# Nanobody substitutions at the surface of elongation factor 1-beta

The surface this nanobody covers is a patch of helix, loop and strand on elongation factor 1-beta from Methanococcus maripaludis. Small hydrophobic side chains lie there among amides and acidic groups.

Target sequence: MATVIAKVKVMPTSPEVDKESLKATLKELVENNDAKCRGVSDEPLAFGLYTVFVMVEMEEKEGGMDPIEEAMNALENVESAEVVELSLV

Starting nanobody: QVKLQESGGGLVQPGGSLRLSCASSVPVFSFSRMGWYRQAPGKQRELVAGIFSSGRTKYADSVKGRFTISRDDAKNTVFLQMNSLTTEDTAVYYCNAVVLLGGILTAYWGQGTQVTVSS

Computed backbone of the complex, before any changes:
């Protein structure tokens, strides 16, 4: 079984979304969806607006990252979540 | 237990309007998000519009300014007002509702209602 490493770019709905709370929520979400969270980082964009990057490790399987991406996009405080990098290791 | 029933589809001329309804067997405020997807022949199902429990809305770029999603909690119903319809809007429209609990998403789907835009 190949291991999949994915990088997910997550945009909060506003700068007022608590960064540490969102990062914790994203980590828990990944780990509840048959995957391991290898790291959560953030990058400032402008004046309080930030982007969160989530590194996901999972076994290659049918549907891939779709369940995780769909769950992230259903979060109230997430404007968008999309896989921006995907690799097999 | 959760049932979603669409209504309001049909045949309409280009430039016309339709209003879709989705009645829920459970309170609509209990869902994290409700919305509408559509699938045209030979295409993948795509999100058209969504409404979150907070009232925040989200639209596909192709329908912005023409479609409006709304929610009536007293009637347990979500609506999609579709204006300025074109042939590109022809598809089966599906009501969708999701519950997100502990990071796990559960989705519910209606049976679909056909919208045909034709002169």
């Amino acid at each position: 079984m190949a291991t999949v490493i994915a990088k997910v770019k997550v945009m909060p709905t506003s700068p007022e979304v608590d960064k540490e709370s969102l990062k914790a929520t994203l980590k828990e979400l990944v780990e509840n969806n048959d995957a391991k969270c290898r790291g959560v980082s953030d990058e400032p964009l402008a004046f309080g607006l930030y982007t969160v990057f989530v590194m996901v490790e999972m076994e290659e399987k049918e549907g891939g990252m779709d369940p995780i991406e769909e769950a992230m996009n259903a979060l109230e405080n997430v404007e968008s979540a999309e896989v921006v990098e995907l690799s097999l290791v | 237990q959760v049932k979603l029933q669409e209504s309001g589809g049909g045949l309409v001329q280009p430039g016309g309007s339709l209003r879709l309804s989705c009645a829920s067997s459970v309170p609509v405020f209990s869902f994290s998000r409700m919305g509408w997807y559509r699938q045209a022949p030979g295409k993948q199902r795509e999100l058209v519009a969504g409404i979150f429990s907070s009232g925040r809305t989200k639209y596909a770029d192709s329908v912005k300014g023409r479609f409006t999603i709304s929610r009536d909690d007293a009637k347990n119903t979500v609506f999609l007002q579709m204006n300025s319809l074109t042939t590109e809007d022809t598809a089966v429209y599906y009501c969708n509702a999701v519950v997100l609990l502990g990071g796990i998403l559960t989705a519910y789907w209606g049976q679909g209602t056909q919208v045909t835009v034709s002169s």

All structures and outcomes here are computed, so every effect on binding is a prediction rather than a measurement. Numbering runs sequentially along each chain, not by an antibody scheme. Each round makes two substitutions in the nanobody's binding loops (CDR1, CDR2 and CDR3) and compares the result with the working design, the best one so far.

Round 1. What do Arg33Asn in CDR1 and Ser53Tyr in CDR2 do? Prediction: they are expected to hurt badly. Arg33 only grazes the target's Asn73 and Ala74, while Ser53 hydrogen-bonds to its Glu76. The variant has no reliable placement, perhaps because tyrosine holds its hydroxyl too far out to replace serine's.

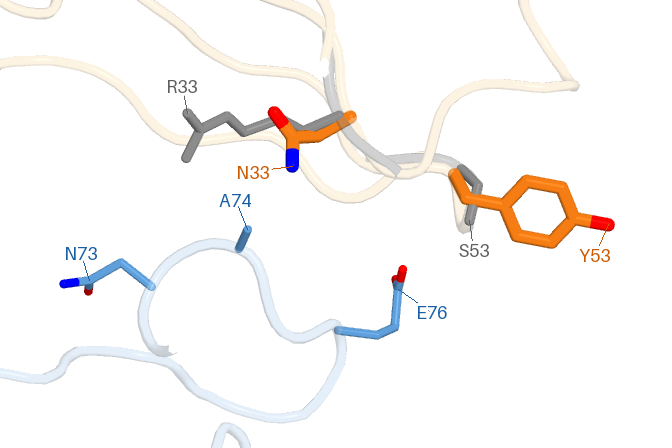
Arg33Asn and Ser53Tyr overlaid on the earlier pose near Asn73, Ala74 and Glu76, with old side chains gray, new ones orange and target residues blue. Only one of the repeated predictions is pictured each time, with dashes for its possible hydrogen bonds; the text counts only contacts that most of the models share.

Round 2. How do Gly103Asn and Ile104Leu, neighbors in CDR3, fare? Prediction: the pair scores far below the working design. Gly103 makes a backbone hydrogen bond to the target's Asn33, and Ile104 rests against its Asn32. The modelled binding mode becomes uncertain, and these contacts do not explain why.

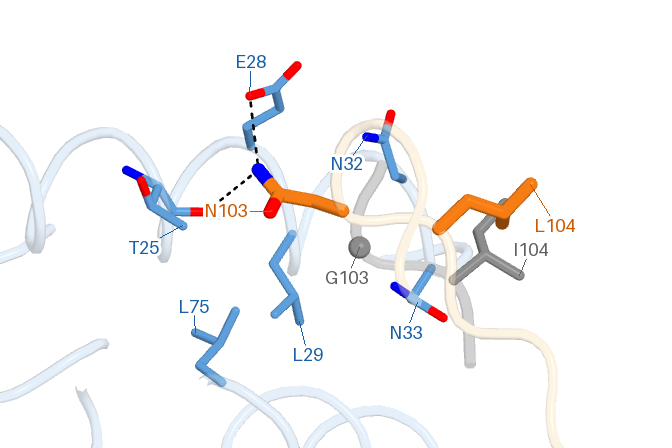
Gly103Asn and Ile104Leu beside the target's Leu29, Asn32 and Asn33.

Round 3. What follows from Arg56Phe in CDR2 and Leu105Phe in CDR3? Prediction: they strongly destabilize the modelled complex. Arg56 lies against the target's Thr13, hydrogen-bonds to the backbone of Glu76 and Val78, and forms a salt bridge with Glu79. Leu105 sits on the target's Glu70 and Ala71. Phenylalanine cannot supply arginine's polar bonds, a plausible reason no convincing pose emerges.

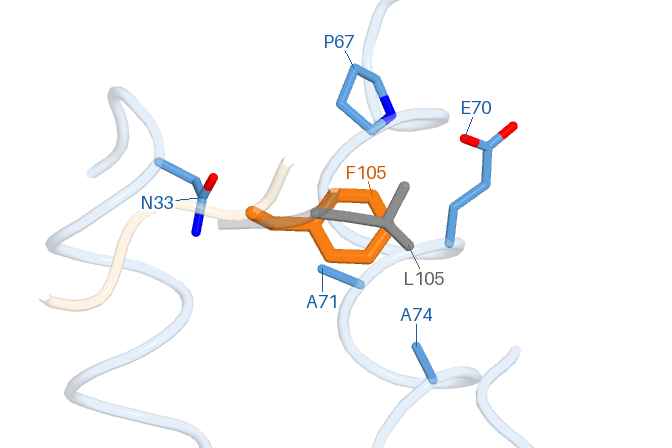
Leu105Phe near the target's Glu70, Ala71 and Ala74.

Round 4. What about Leu100Phe with Ile104Ser, both in CDR3? Prediction: this is expected to hurt a great deal. Leu100 covers a hydrophobic patch formed by the target's Ala71, Ala74 and Leu75. A rigid ring may fit it poorly, while serine offers the target's Asn32 less surface than isoleucine. The new contacts cannot be trusted.

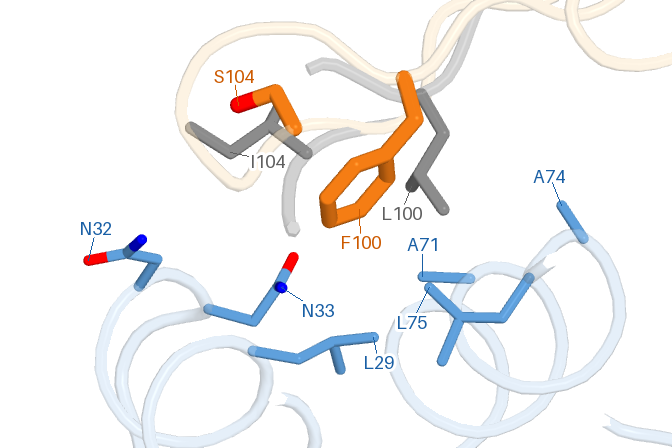
Leu100Phe and Ile104Ser overlaid on the earlier pose, near the target's Asn32, Ala71, Ala74 and Leu75.

Round 5. How does the design respond to Met34Val in CDR1 and Gly103Tyr in CDR3? Prediction: it scores above the working design and replaces it. Tyr103 keeps glycine's backbone hydrogen bond to the target's Asn33 and adds packing against Thr25, Glu28, Leu29 and Leu75. Its ring can cover leucines while its hydroxyl tolerates polar surroundings. That probably explains the gain, although position 34, which makes no lasting target contact with either residue, could contribute indirectly.

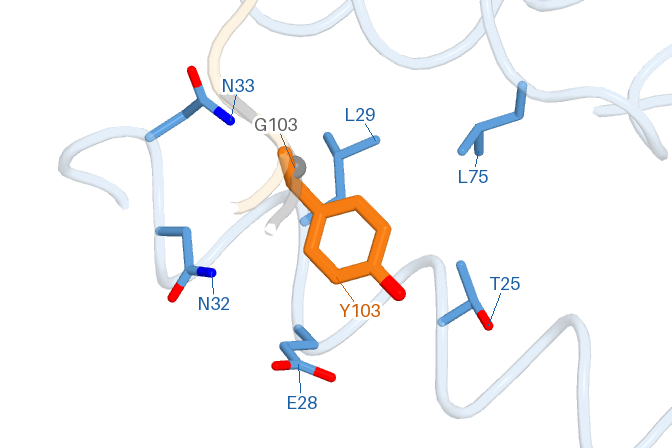
Gly103Tyr among the target's Thr25, Glu28, Leu29, Asn33 and Leu75.

Round 6. What happens with Leu100Thr and Tyr103His in CDR3? Prediction: the variant falls far below the working design, which keeps Val34 and Tyr103. Both replacements are smaller and more polar, so they may cover the target's Ala71, Ala74, Leu29 and Leu75 less well. No dependable pose is available to confirm this.

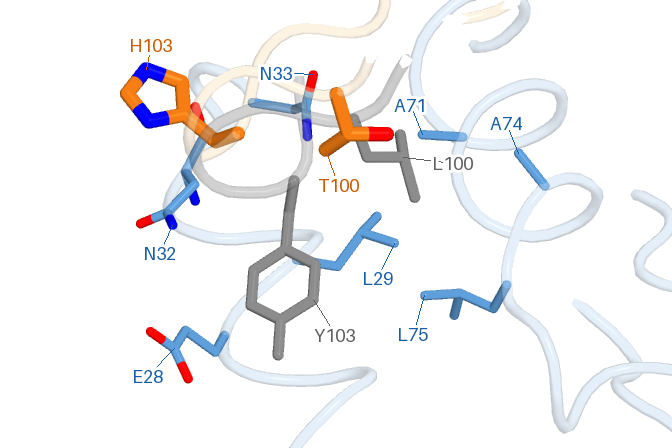
Tyr103His and Leu100Thr overlaid on the earlier pose, near the target's Leu29, Ala71, Ala74 and Leu75.

Round 7. Where do Ser54Glu in CDR2 and Leu100Met in CDR3 lead? Prediction: they are expected to hurt severely. Ser54 hydrogen-bonds to the target's Glu76, which a second glutamate would likely repel. Methionine stays hydrophobic but lacks leucine's branched shape. The variant's position on the target is unresolved.

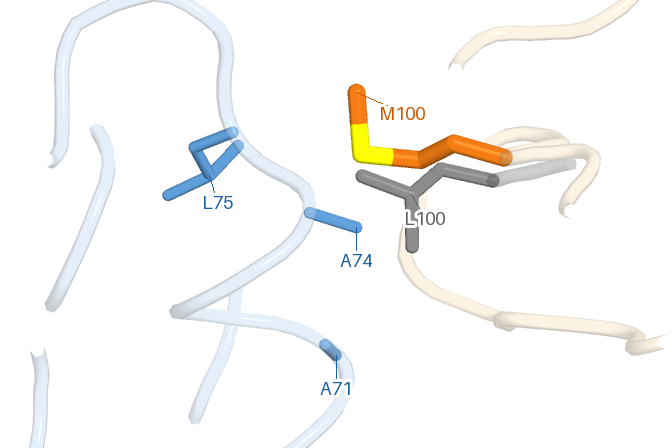
Leu100Met overlaid on the earlier pose, by the target's Ala71, Ala74 and Leu75.

Round 8. What is the effect of Leu100Trp and Leu105Phe in CDR3? Prediction: the pair is predicted to destabilize the complex sharply. Both leucines touch the target's Ala71, and two large rings might crowd each other against that helix. The model finds no credible arrangement.

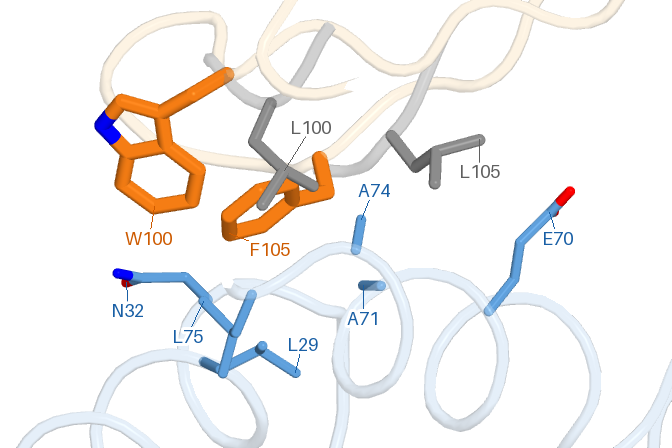
Leu105Phe and Leu100Trp near the target's Glu70, Ala71, Ala74 and Leu75.

Round 9. How do Ser54Phe in CDR2 and Tyr103Phe in CDR3 compare? Prediction: they score far below the working design. Each removes a hydroxyl, and the pose becomes doubtful. At position 54 that hydroxyl suits the target's Glu76, whereas position 103 retains a ring for packing. The serine is the likelier loss, but neither substitution is tested alone.

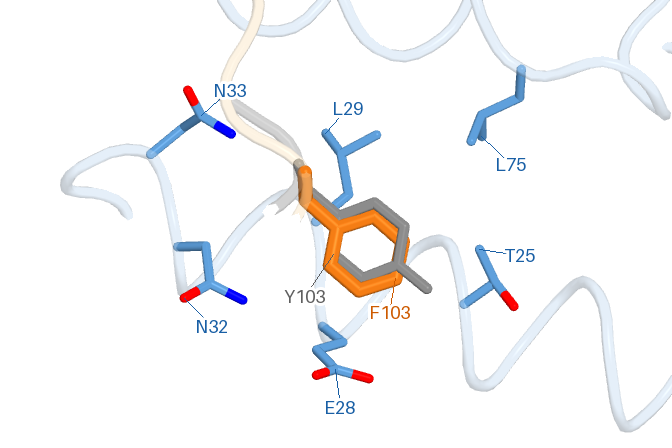
Tyr103Phe beside the target's Thr25, Glu28, Leu29 and Leu75.

Round 10. What comes of Val98Leu and Gly102Pro in CDR3? Prediction: they are expected to hurt markedly. Val98 just brushes the target's Ala74, and Gly102 makes a backbone hydrogen bond to its Asn32. Proline restricts the backbone and has no amide hydrogen, so it may disrupt this loop. The modelling leaves the variant's contacts unsettled.

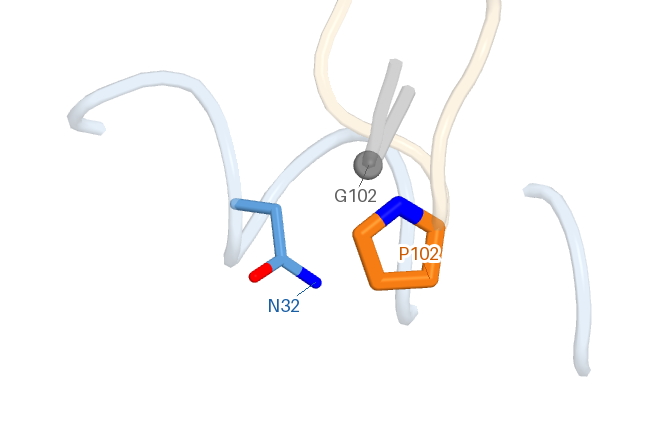
Gly102Pro next to the target's Asn32.

Round 11. What do Lys58Arg in CDR2 and Ile104Ser in CDR3 bring? Prediction: a large drop below the working design, with no trustworthy pose. Lys58 hydrogen-bonds to the backbone of the target's Glu79, and Ile104 now only skims its Asn32 and Asn33. Arginine keeps the charge and can still donate hydrogen bonds, so the contacts offer little explanation.

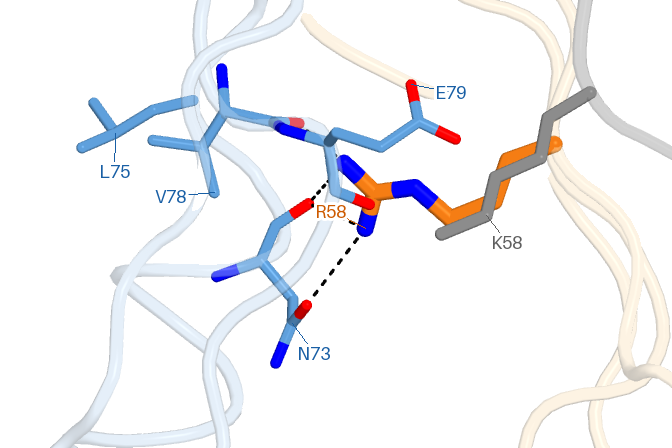
Lys58Arg near the target's Val78 and Glu79.

Round 12. How does Arg56Met in CDR2 play out with Leu100Val in CDR3? Prediction: the complex is predicted to be greatly destabilized. Methionine cannot reproduce Arg56's salt bridge to the target's Glu79 or its bond to the Glu76 backbone. Valine has less reach toward the target's hydrophobic patch than leucine. Either could account for the uncertain placement.

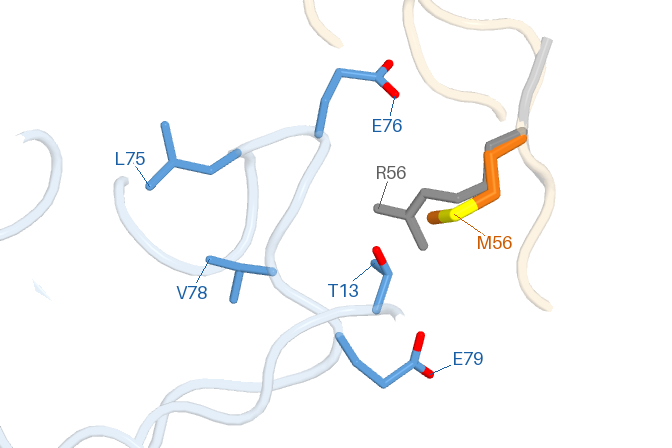
Arg56Met overlaid on the earlier pose, near the target's Thr13, Glu76 and Glu79.

Round 13. What happens with Ser32Tyr in CDR1 and Leu100Trp in CDR3? Prediction: the combination is expected to hurt heavily. The nanobody's Ser32 makes only glancing contact with the target's Ala74 and Glu76, and Leu100 also meets Ala74. There may be too little room for two aromatic rings, and no clear binding mode appears.

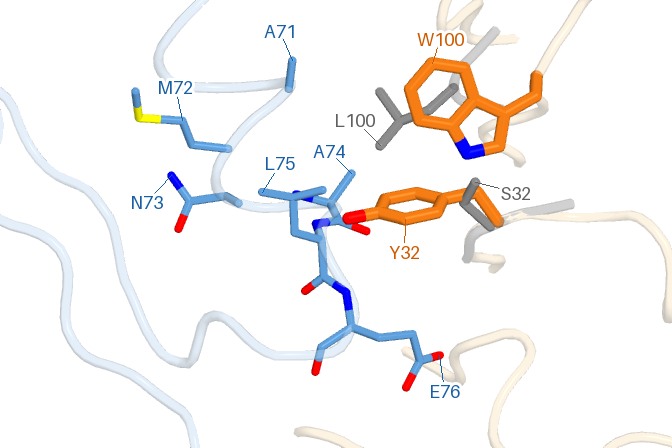
Leu100Trp and Ser32Tyr overlaid on the earlier pose, around the target's Ala74, Leu75 and Glu76.

Round 14. How do Leu100Gly and Leu105Tyr in CDR3 perform? Prediction: they score far below the working design. Glycine leaves no side chain to cover the target's Ala71, Ala74 and Leu75. Tyrosine's bulk near the target's Glu70 seems not to compensate, as the variant cannot be placed with confidence.

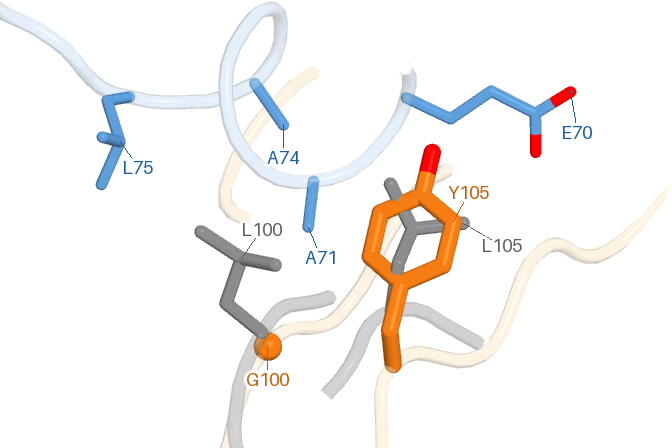
Leu105Tyr and Leu100Gly overlaid on the earlier pose, by the target's Glu70, Ala71, Ala74 and Leu75.

Round 15. What results from Phe52Thr in CDR2 and Tyr103Phe in CDR3? Prediction: they are predicted to destabilize the complex substantially. Phe52 lies across the target's Ala74 and Glu76, an area threonine is probably too small to cover. The pose is again unreliable with Phe103, so tyrosine's hydroxyl may matter, though both tests include a second substitution.

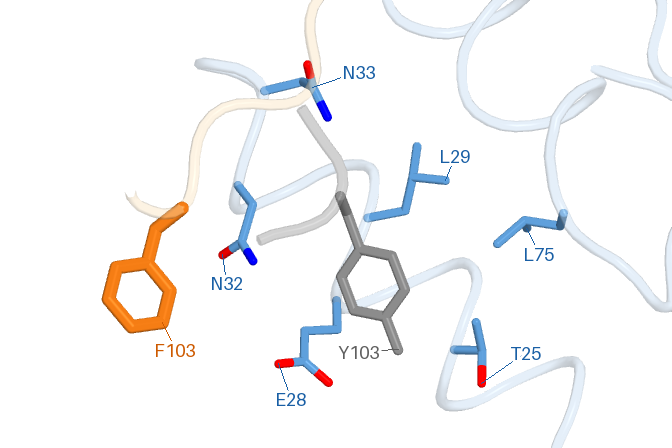
Tyr103Phe overlaid on the earlier pose, among the target's Thr25, Glu28, Leu29 and Leu75.

Round 16. What about Val98Met and Tyr103Thr in CDR3? Prediction: these are expected to hurt considerably. Threonine has a hydroxyl but likely cannot span the target's Thr25, Glu28, Leu29 and Leu75 as tyrosine does. Methionine lengthens a side chain that scarcely meets the target. Where the variant would sit is unclear.

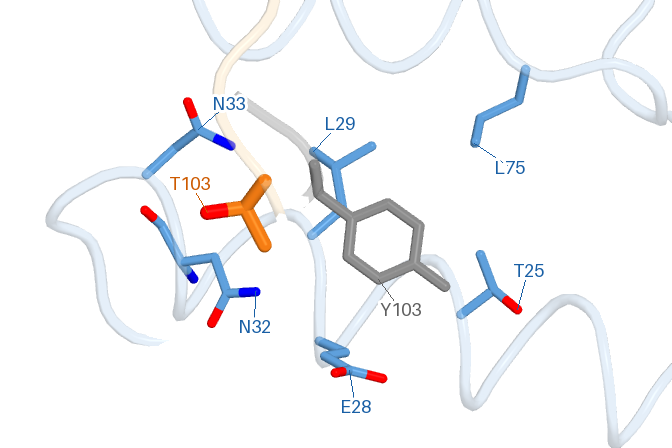
Tyr103Thr overlaid on the earlier pose, near the target's Thr25, Glu28, Leu29 and Leu75.

Round 17. How do Ser54Arg in CDR2 and Ile104Trp in CDR3 turn out? Prediction: the variant lands far below the working design, without a well-defined pose. Arginine complements the target's Glu76 in charge but may be too long to bond as serine does. Tryptophan adds bulk where isoleucine lightly meets the target's Asn32 and Asn33.

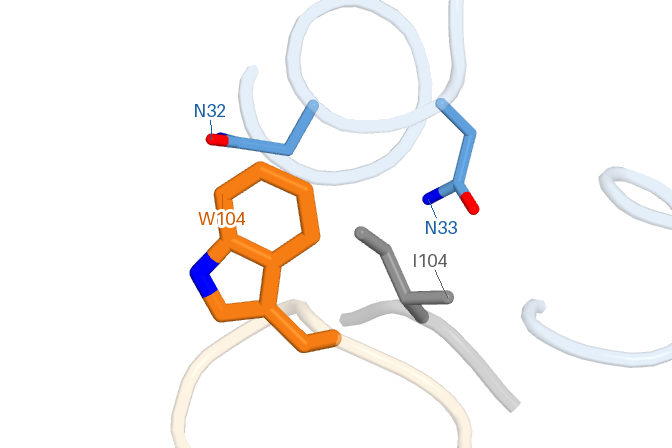
Ile104Trp beside the target's Asn32 and Asn33.

Round 18. What do Phe29Ser in CDR1 and Gly102Arg in CDR3 do? Prediction: they are expected to help, and both are kept. Arg102 preserves glycine's backbone hydrogen bond to the target's Asn32, while the nanobody's position 29 has no persistent target contact before or after. A positive charge might suit this acidic target, but no new salt bridge appears, and the contacts leave the gain unexplained.

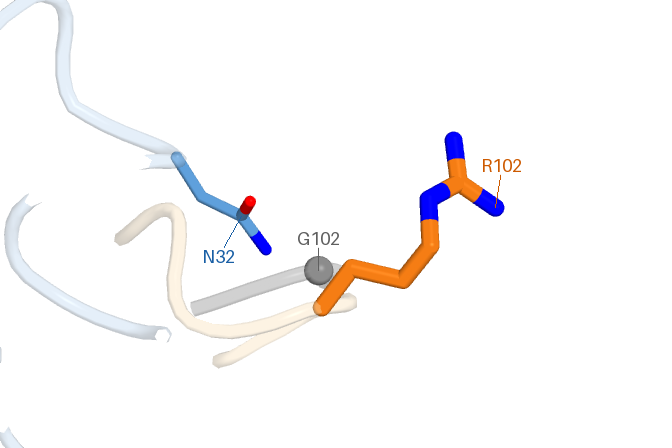
Gly102Arg next to the target's Asn32.

The best design overall carries Phe29Ser, Met34Val, Gly102Arg and Gly103Tyr. It scores far above the starting nanobody, and its predicted interface is moderately confident.

Final nanobody: QVKLQESGGGLVQPGGSLRLSCASSVPVSSFSRVGWYRQAPGKQRELVAGIFSSGRTKYADSVKGRFTISRDDAKNTVFLQMNSLTTEDTAVYYCNAVVLLRYILTAYWGQGTQVTVSS

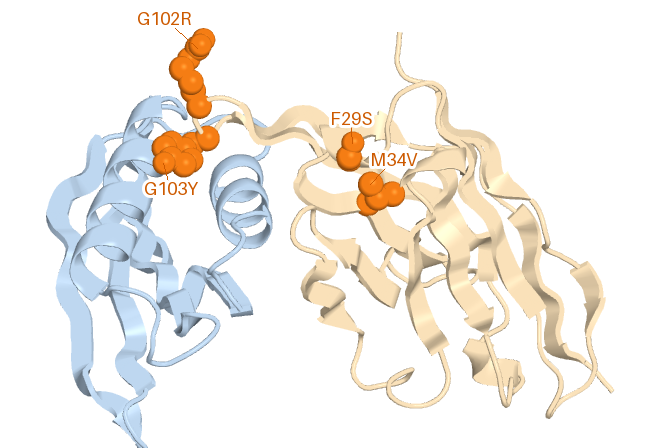
The whole final complex, with the target pale blue, the nanobody pale orange and the side chains that differ from the start as orange spheres.

So what does this target want? On its helices, the predictions favor CDR3 packing: Leu100 on the target's Ala71, Ala74 and Leu75, Leu105 on Glu70 and Ala71, and Tyr103 across Thr25, Glu28, Leu29 and Leu75. The nanobody's positions 102 and 103 need backbones able to hydrogen-bond to the target's Asn32 and Asn33, with Ile104 resting alongside.

Around the target's Glu76 and Glu79, the predictions favor polar partners from CDR2. Ser53 and Ser54 supply compact hydrogen-bond donors for Glu76, Arg56 supplies the salt bridge to Glu79, and Lys58 reaches that residue's backbone. Phe52 adds aromatic cover over the target's Ala74, and Arg33 in CDR1 bonds to the backbone of its Asn73.

The predictions argue against resizing Leu100, putting rings at 105 or proline at 102, enlarging the CDR2 serines, removing Arg56's charge, or exchanging Tyr103 for histidine, phenylalanine or threonine. Because every substitution comes paired with another, each of these preferences remains an inference.